Q: The target is a bacterial surface antigen domain-containing protein, possibly just one domain of it: MMNDYDRKQQENAVFFALNNLKTGQLTRWYNGNTGARGTVKVSMSYPQGSGYCRVLMSQIYYNNKKRDFSETACINSIDNTWRFVR

The starting binder is a nanobody, numbered sequentially: EVQLQASGGGFVQPGGSLRLSCAASGATSGVLTMGWFRQAPGKEREFVSAIGRENVNLHYYADSVKGRFTISRDNSKNTVYLQMNSLRAEDTATYYCAWLVRLNEDEVKLYWGQGTQVTVSS

A: Nothing here is measured: all structures and effects on binding are computed predictions.

Q: Is the binder improved by R53H/E105R? Neither Arg53 in its CDR2 nor Glu105 in its CDR3 has a steady target contact.

A: It is predicted to be, and this becomes the running best. His53 only grazes target Asn12 and Arg105 makes no steady contact, so the contacts don't explain the gain.

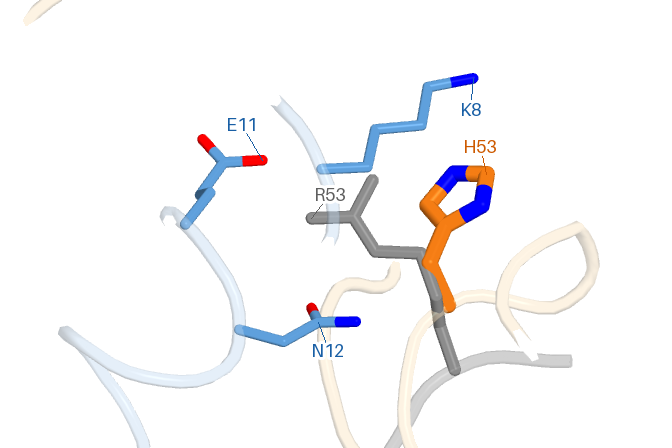
R53H near target Lys8, Glu11 and Asn12, with the old side chain gray, the new one orange and target residues blue. In every panel, a dashed line is a polar contact in that particular model; the description keeps to bonds found in a majority of the models.

Q: What is the expected effect of L32I, in CDR1? Leu32 rests against target Glu11 and Phe15.

A: It should enhance binding, and it is carried forward. Ile32 keeps target Phe15 and trades Glu11 for Asn12, while binder Ala50, Leu58 and Tyr60 gain contacts. Branching nearer the backbone may seat the binder better against this target helix.

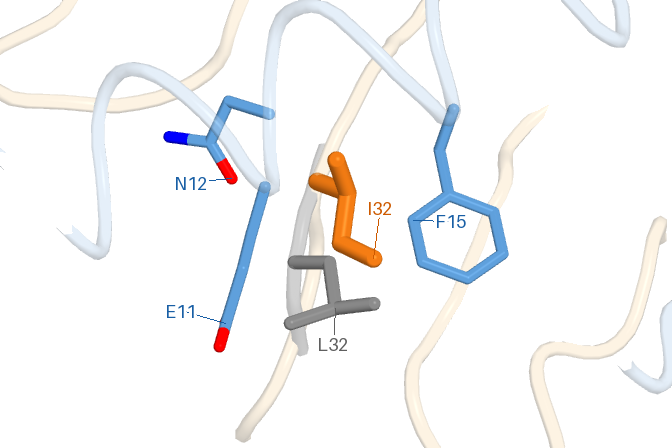
L32I with target Glu11, Asn12 and Phe15.

Q: Does T33V/E107A leave binding unchanged? Binder Thr33 lies against target Phe16, while binder Glu107 meets target Thr81 and forms a salt bridge with Arg83.

A: No, predicted binding goes down, so the running best stays. Val33 still touches target Phe16, but Ala107 only brushes the target strand. The lost charge pair is a plausible cause, though the mutations aren't separated.

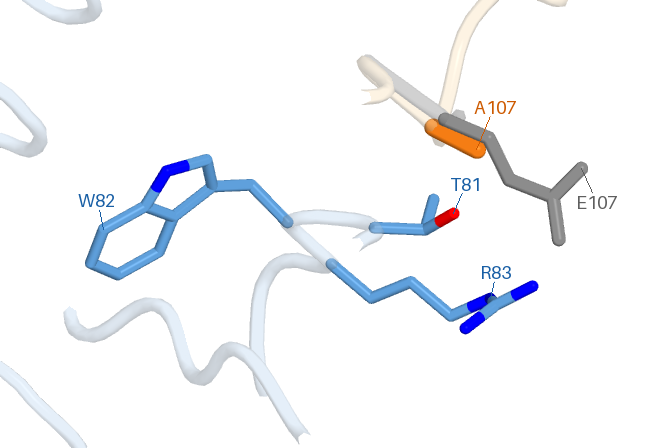
E107A with target Thr81, Trp82 and Arg83.

Q: Does E107T/L110I improve the binder? Besides Glu107, it replaces CDR3's Leu110, which touches target Asn19 and Ile75 and makes a backbone hydrogen bond with Asn80.

A: No, predicted binding worsens greatly. Thr107 keeps target Thr81 but loses the salt bridge. Ile110 retains the backbone bond and shifts its side chain to target Trp82. Either could contribute, but losing the acid at 107 again accompanies a decline.

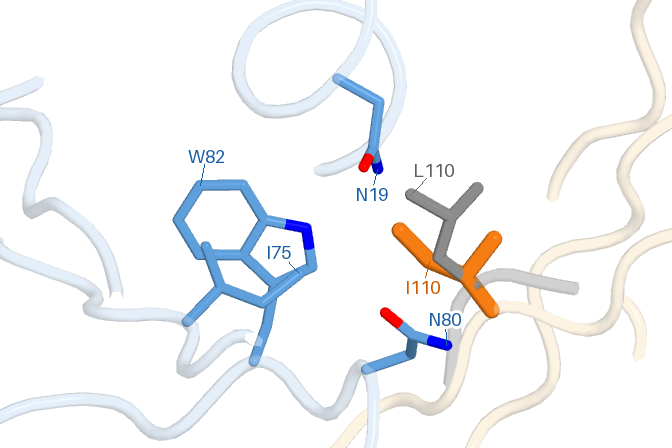
L110I with target Asn19, Ile75, Asn80 and Trp82.

Q: What should N55M do? Asn55, in CDR2, just skims target Tyr5 and Gln9.

A: It is expected to have little effect, and it isn't kept. Met55 reaches target Asp4, Tyr5 and Lys8, but binder Ala50 and Leu58 lose contacts. Gains at the edge may be offset nearer the center.

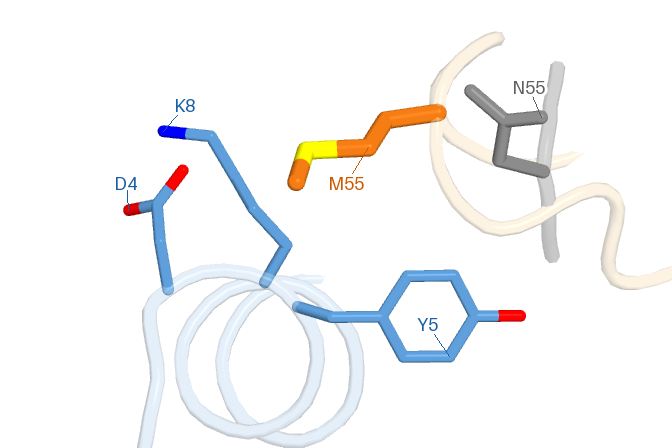
N55M with target Asp4, Tyr5 and Lys8.

Q: Is binding unchanged by V108I? Val108, in CDR3, touches target Phe15 and bonds backbone to backbone with Trp82.

A: No, predicted binding falls sharply. Ile108 keeps both contacts and adds target Phe84, but binder Tyr60 loses target Gln25 and binder Leu110 loses target Ile75. The extra bulk may wedge the partners out of position.

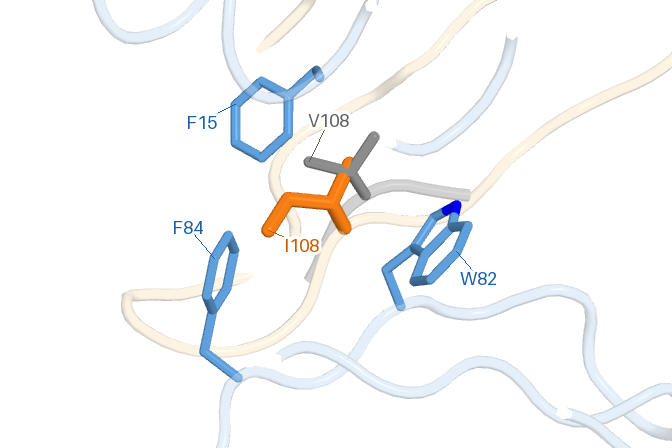
V108I with target Phe15, Trp82 and Phe84.

Q: Is the binder improved by T33D/V108A? Its Thr33 sits against target Phe16, and its Val108 against target Phe15 and Trp82.

A: The prediction says so, and this is the new running best. Asp33 keeps target Phe16 and adds a hydrogen bond to Asn20. Ala108 preserves valine's contacts, and binder Asp106 gains a backbone bond with target Phe84 and a salt bridge with Arg86. The new polar bond and the smaller side chain could each help, but neither is isolated.

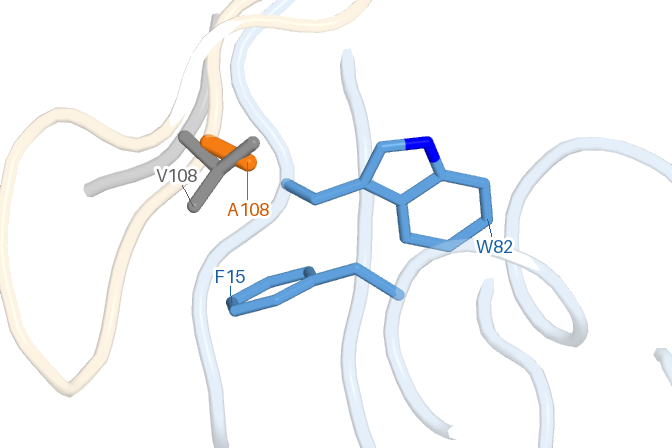
V108A with target Phe15 and Trp82.

Q: What is expected of D33F/L58Y? Binder Asp33 meets target Phe16 and Asn20, and CDR2's Leu58 nestles against target Ala13, Phe16 and Thr27.

A: Much weaker binding is predicted. Phe33 touches target Phe16, Asn19 and Asn20 but cannot make the hydrogen bond. Tyr58 leaves leucine's site for target Asn12 and a bond to the Gln9 backbone. Two added rings may be more than this surface accommodates.

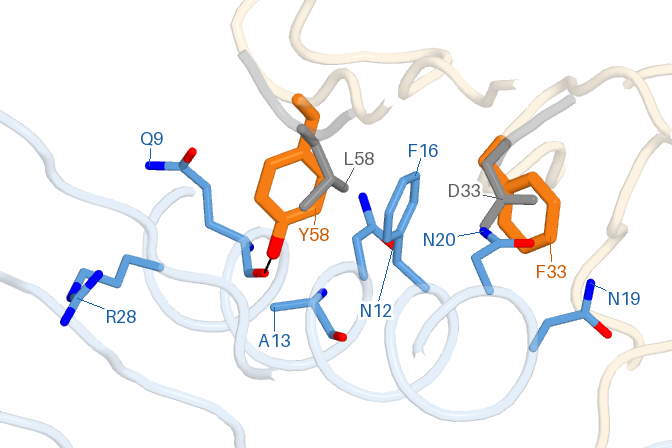
D33F/L58Y with target Gln9, Asn12, Ala13, Phe16, Asn19, Asn20 and Arg28.

Q: Does I51E/G52S leave binding as it is? Ile51 and Gly52, in CDR2, only graze target Phe16.

A: No, modelled binding drops. Glu51 remains marginal and Ser52 presses against target Phe16, while binder Leu58 loses its contacts. Serine may crowd out the leucine, or the new charge may disturb the loop.

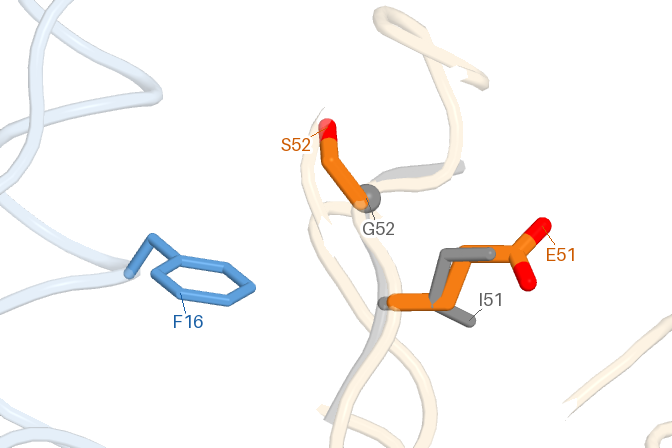
I51E/G52S with target Phe16.

Q: Does N55T/L58Y improve things? Binder Asn55 brushes target Gln9, and binder Leu58 covers target Ala13, Phe16 and Thr27.

A: Apparently not; predicted binding worsens. Thr55 makes only glancing contacts. Tyr58 keeps target Ala13 and Phe16 but loses Thr27, which binder Tyr60 takes up. The ring may fit less well than leucine, though threonine could share the cost.

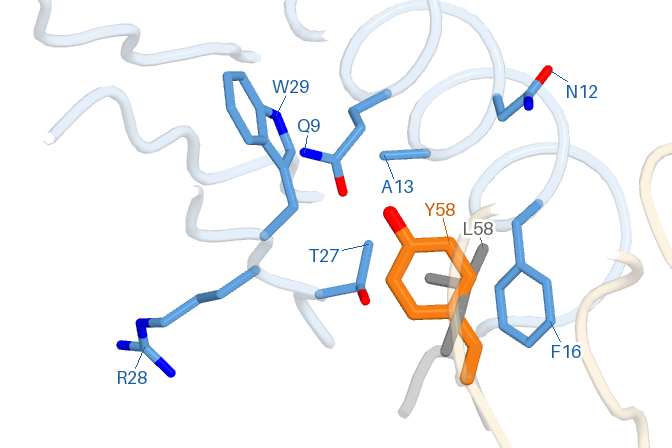
L58Y with target Gln9, Asn12, Ala13, Phe16, Thr27, Arg28 and Trp29.

Q: What should L58Y/D106N do? Along with Leu58, it changes binder Asp106, which bonds to the backbone of target Phe84 and pairs with Arg86.

A: It is expected to diminish binding. Tyr58 merely skims the target, and Asn106 keeps the backbone bond without the salt bridge. Tyrosine at 58 recurs in these declines, making it a suspect, but it is never changed alone.

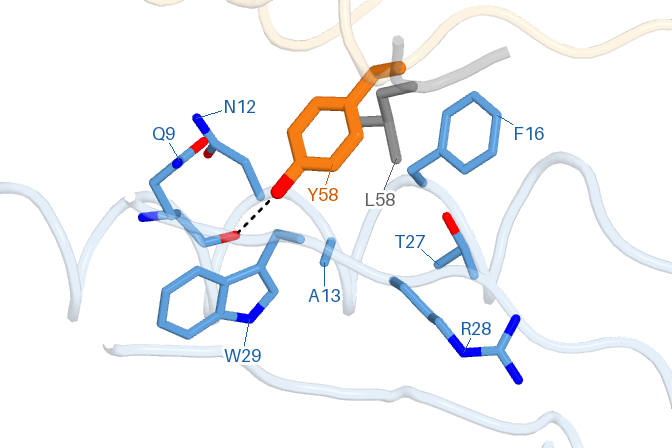
L58Y with target Gln9, Asn12, Ala13, Phe16, Thr27, Arg28 and Trp29.

Q: Is binding unchanged by I32Y/K109G? Binder Ile32 lies against target Asn12 and Phe15, while CDR3's Lys109 lightly touches target Asp79, Asn80 and Thr81.

A: No, the prediction is far worse, and the binder can't be placed reliably enough to read contacts. Tyrosine might crowd the helix, or glycine might loosen CDR3, but both are conjecture.

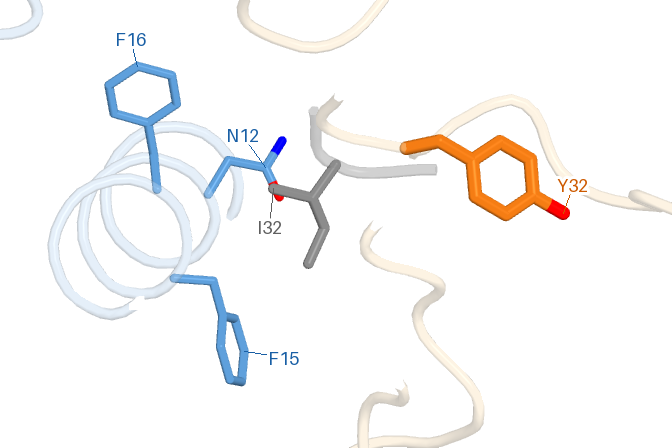
I32Y laid onto the earlier design's pose, with target Asn12, Phe15 and Phe16.

Q: Is the binder improved by L58K alone, replacing the leucine against target Ala13, Phe16 and Thr27?

A: It appears not; computed binding worsens. Lys58 holds only target Phe16. A flexible, charged side chain probably suits this largely nonpolar patch poorly.

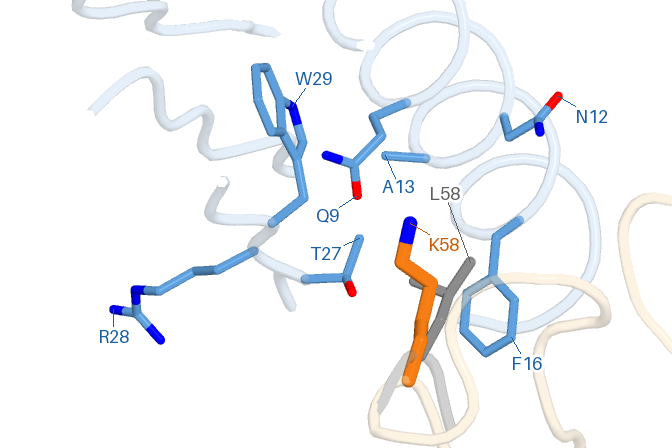
L58K with target Gln9, Asn12, Ala13, Phe16, Thr27, Arg28 and Trp29.

Q: What is the expected effect of L58I, at that same site?

A: It is expected to weaken binding. Ile58 also keeps only target Phe16, although it matches leucine in size and hydrophobicity. Shape seems to matter: leucine branches farther out, which may let it span the target's helix and neighboring strand.

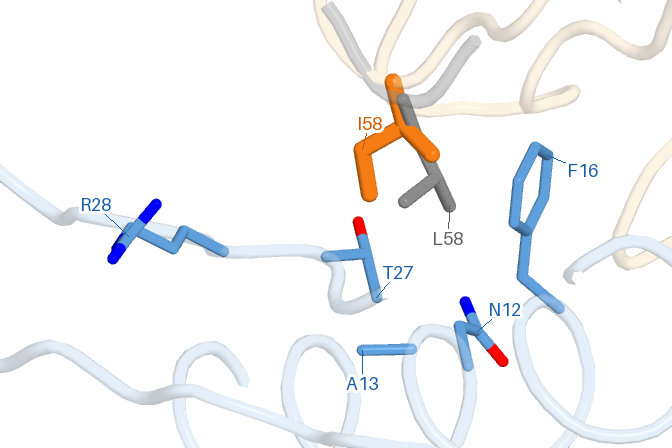
L58I with target Asn12, Ala13, Phe16, Thr27 and Arg28.

Q: Does L100M/A108L leave binding unchanged? In CDR3, Leu100 touches target Phe15 and Asn19, and Ala108 meets target Phe15 and the Trp82 backbone.

A: No, predicted binding goes far down. Met100 keeps leucine's contacts, and Leu108 keeps alanine's while reaching target Phe84, as isoleucine does there. That parallel suggests excess bulk at 108, though methionine may contribute.

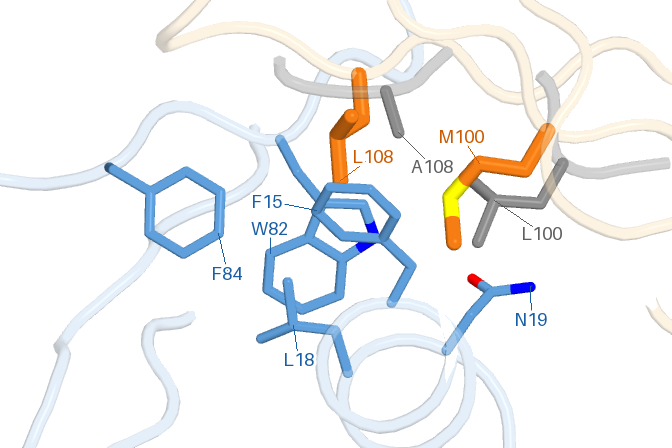
L100M/A108L with target Phe15, Leu18, Asn19, Trp82 and Phe84.

Q: Does D106F/L110I improve the binder? Its Asp106 engages target Phe84 and Arg86, and its Leu110 touches target Asn19 and Asn80.

A: It appears not; predicted binding is about the same, and the running best stays. Both backbone bonds survive. Phe106 gives up the salt bridge but leans on target Phe84, perhaps compensating, and Ile110 touches target Asn19 and Ile75. Isoleucine seems tolerable here, which hints that E107T drives the earlier E107T/L110I decline.

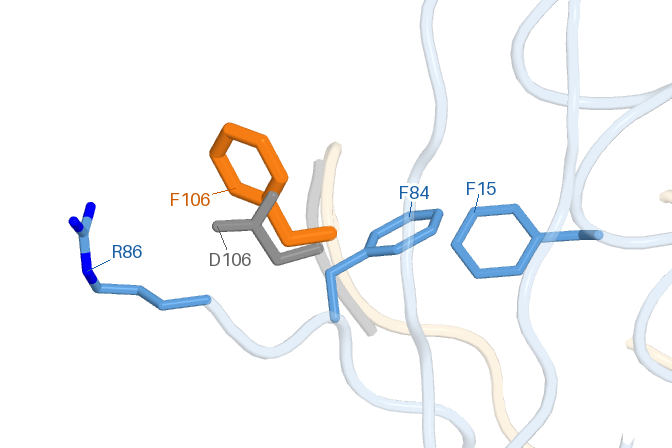
D106F with target Phe15, Phe84 and Arg86.

Q: Which design is best overall?

A: The one carrying L32I/T33D/R53H/E105R/V108A, predicted to bind far better than the start, with a confidently modelled interface: EVQLQASGGGFVQPGGSLRLSCAASGATSGVIDMGWFRQAPGKEREFVSAIGHENVNLHYYADSVKGRFTISRDNSKNTVYLQMNSLRAEDTATYYCAWLVRLNRDEAKLYWGQGTQVTVSS

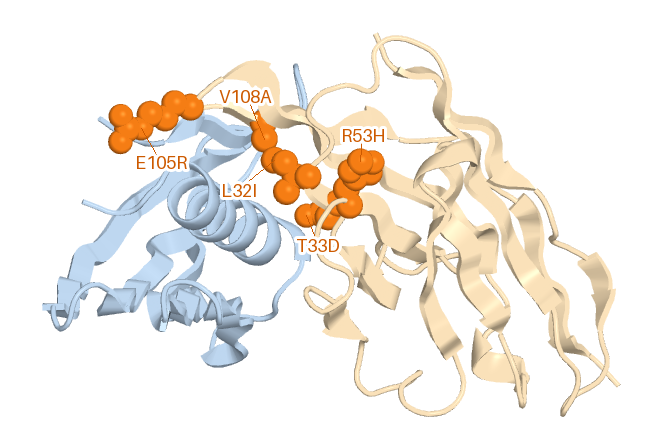
The final complex, with the target pale blue, the binder pale orange and side chains that differ from the start as orange spheres.

Q: What does this target want from a binder?

A: The predictions favor a close fit around the target's helical Phe15 and Phe16. Binder Ile32, Leu100 and Ala108 surround target Phe15, with isoleucine preferred over leucine at 32 and a small residue favored at 108. Binder Asp33, Ala50, Leu58 and Tyr60 cover target Phe16, with Asp33 also hydrogen bonding to target Asn20. At 58, leucine fares better than every alternative tried.

They also favor CDR3 running along the target's strand, with backbone bonds from binder 106, 108 and 110 to target Phe84, Trp82 and Asn80. Binder Arg102 pairs with target Glu11, though it is never varied. An acid at binder 107, facing target Arg83, looks worth keeping, while the one at 106 seems replaceable.

They disfavor anything larger than valine at 108, replacing Leu58 and, less certainly, aromatic rings at 32 or 33 and crowding at 52. An added contact is no guarantee of better predicted binding, especially when it displaces existing ones.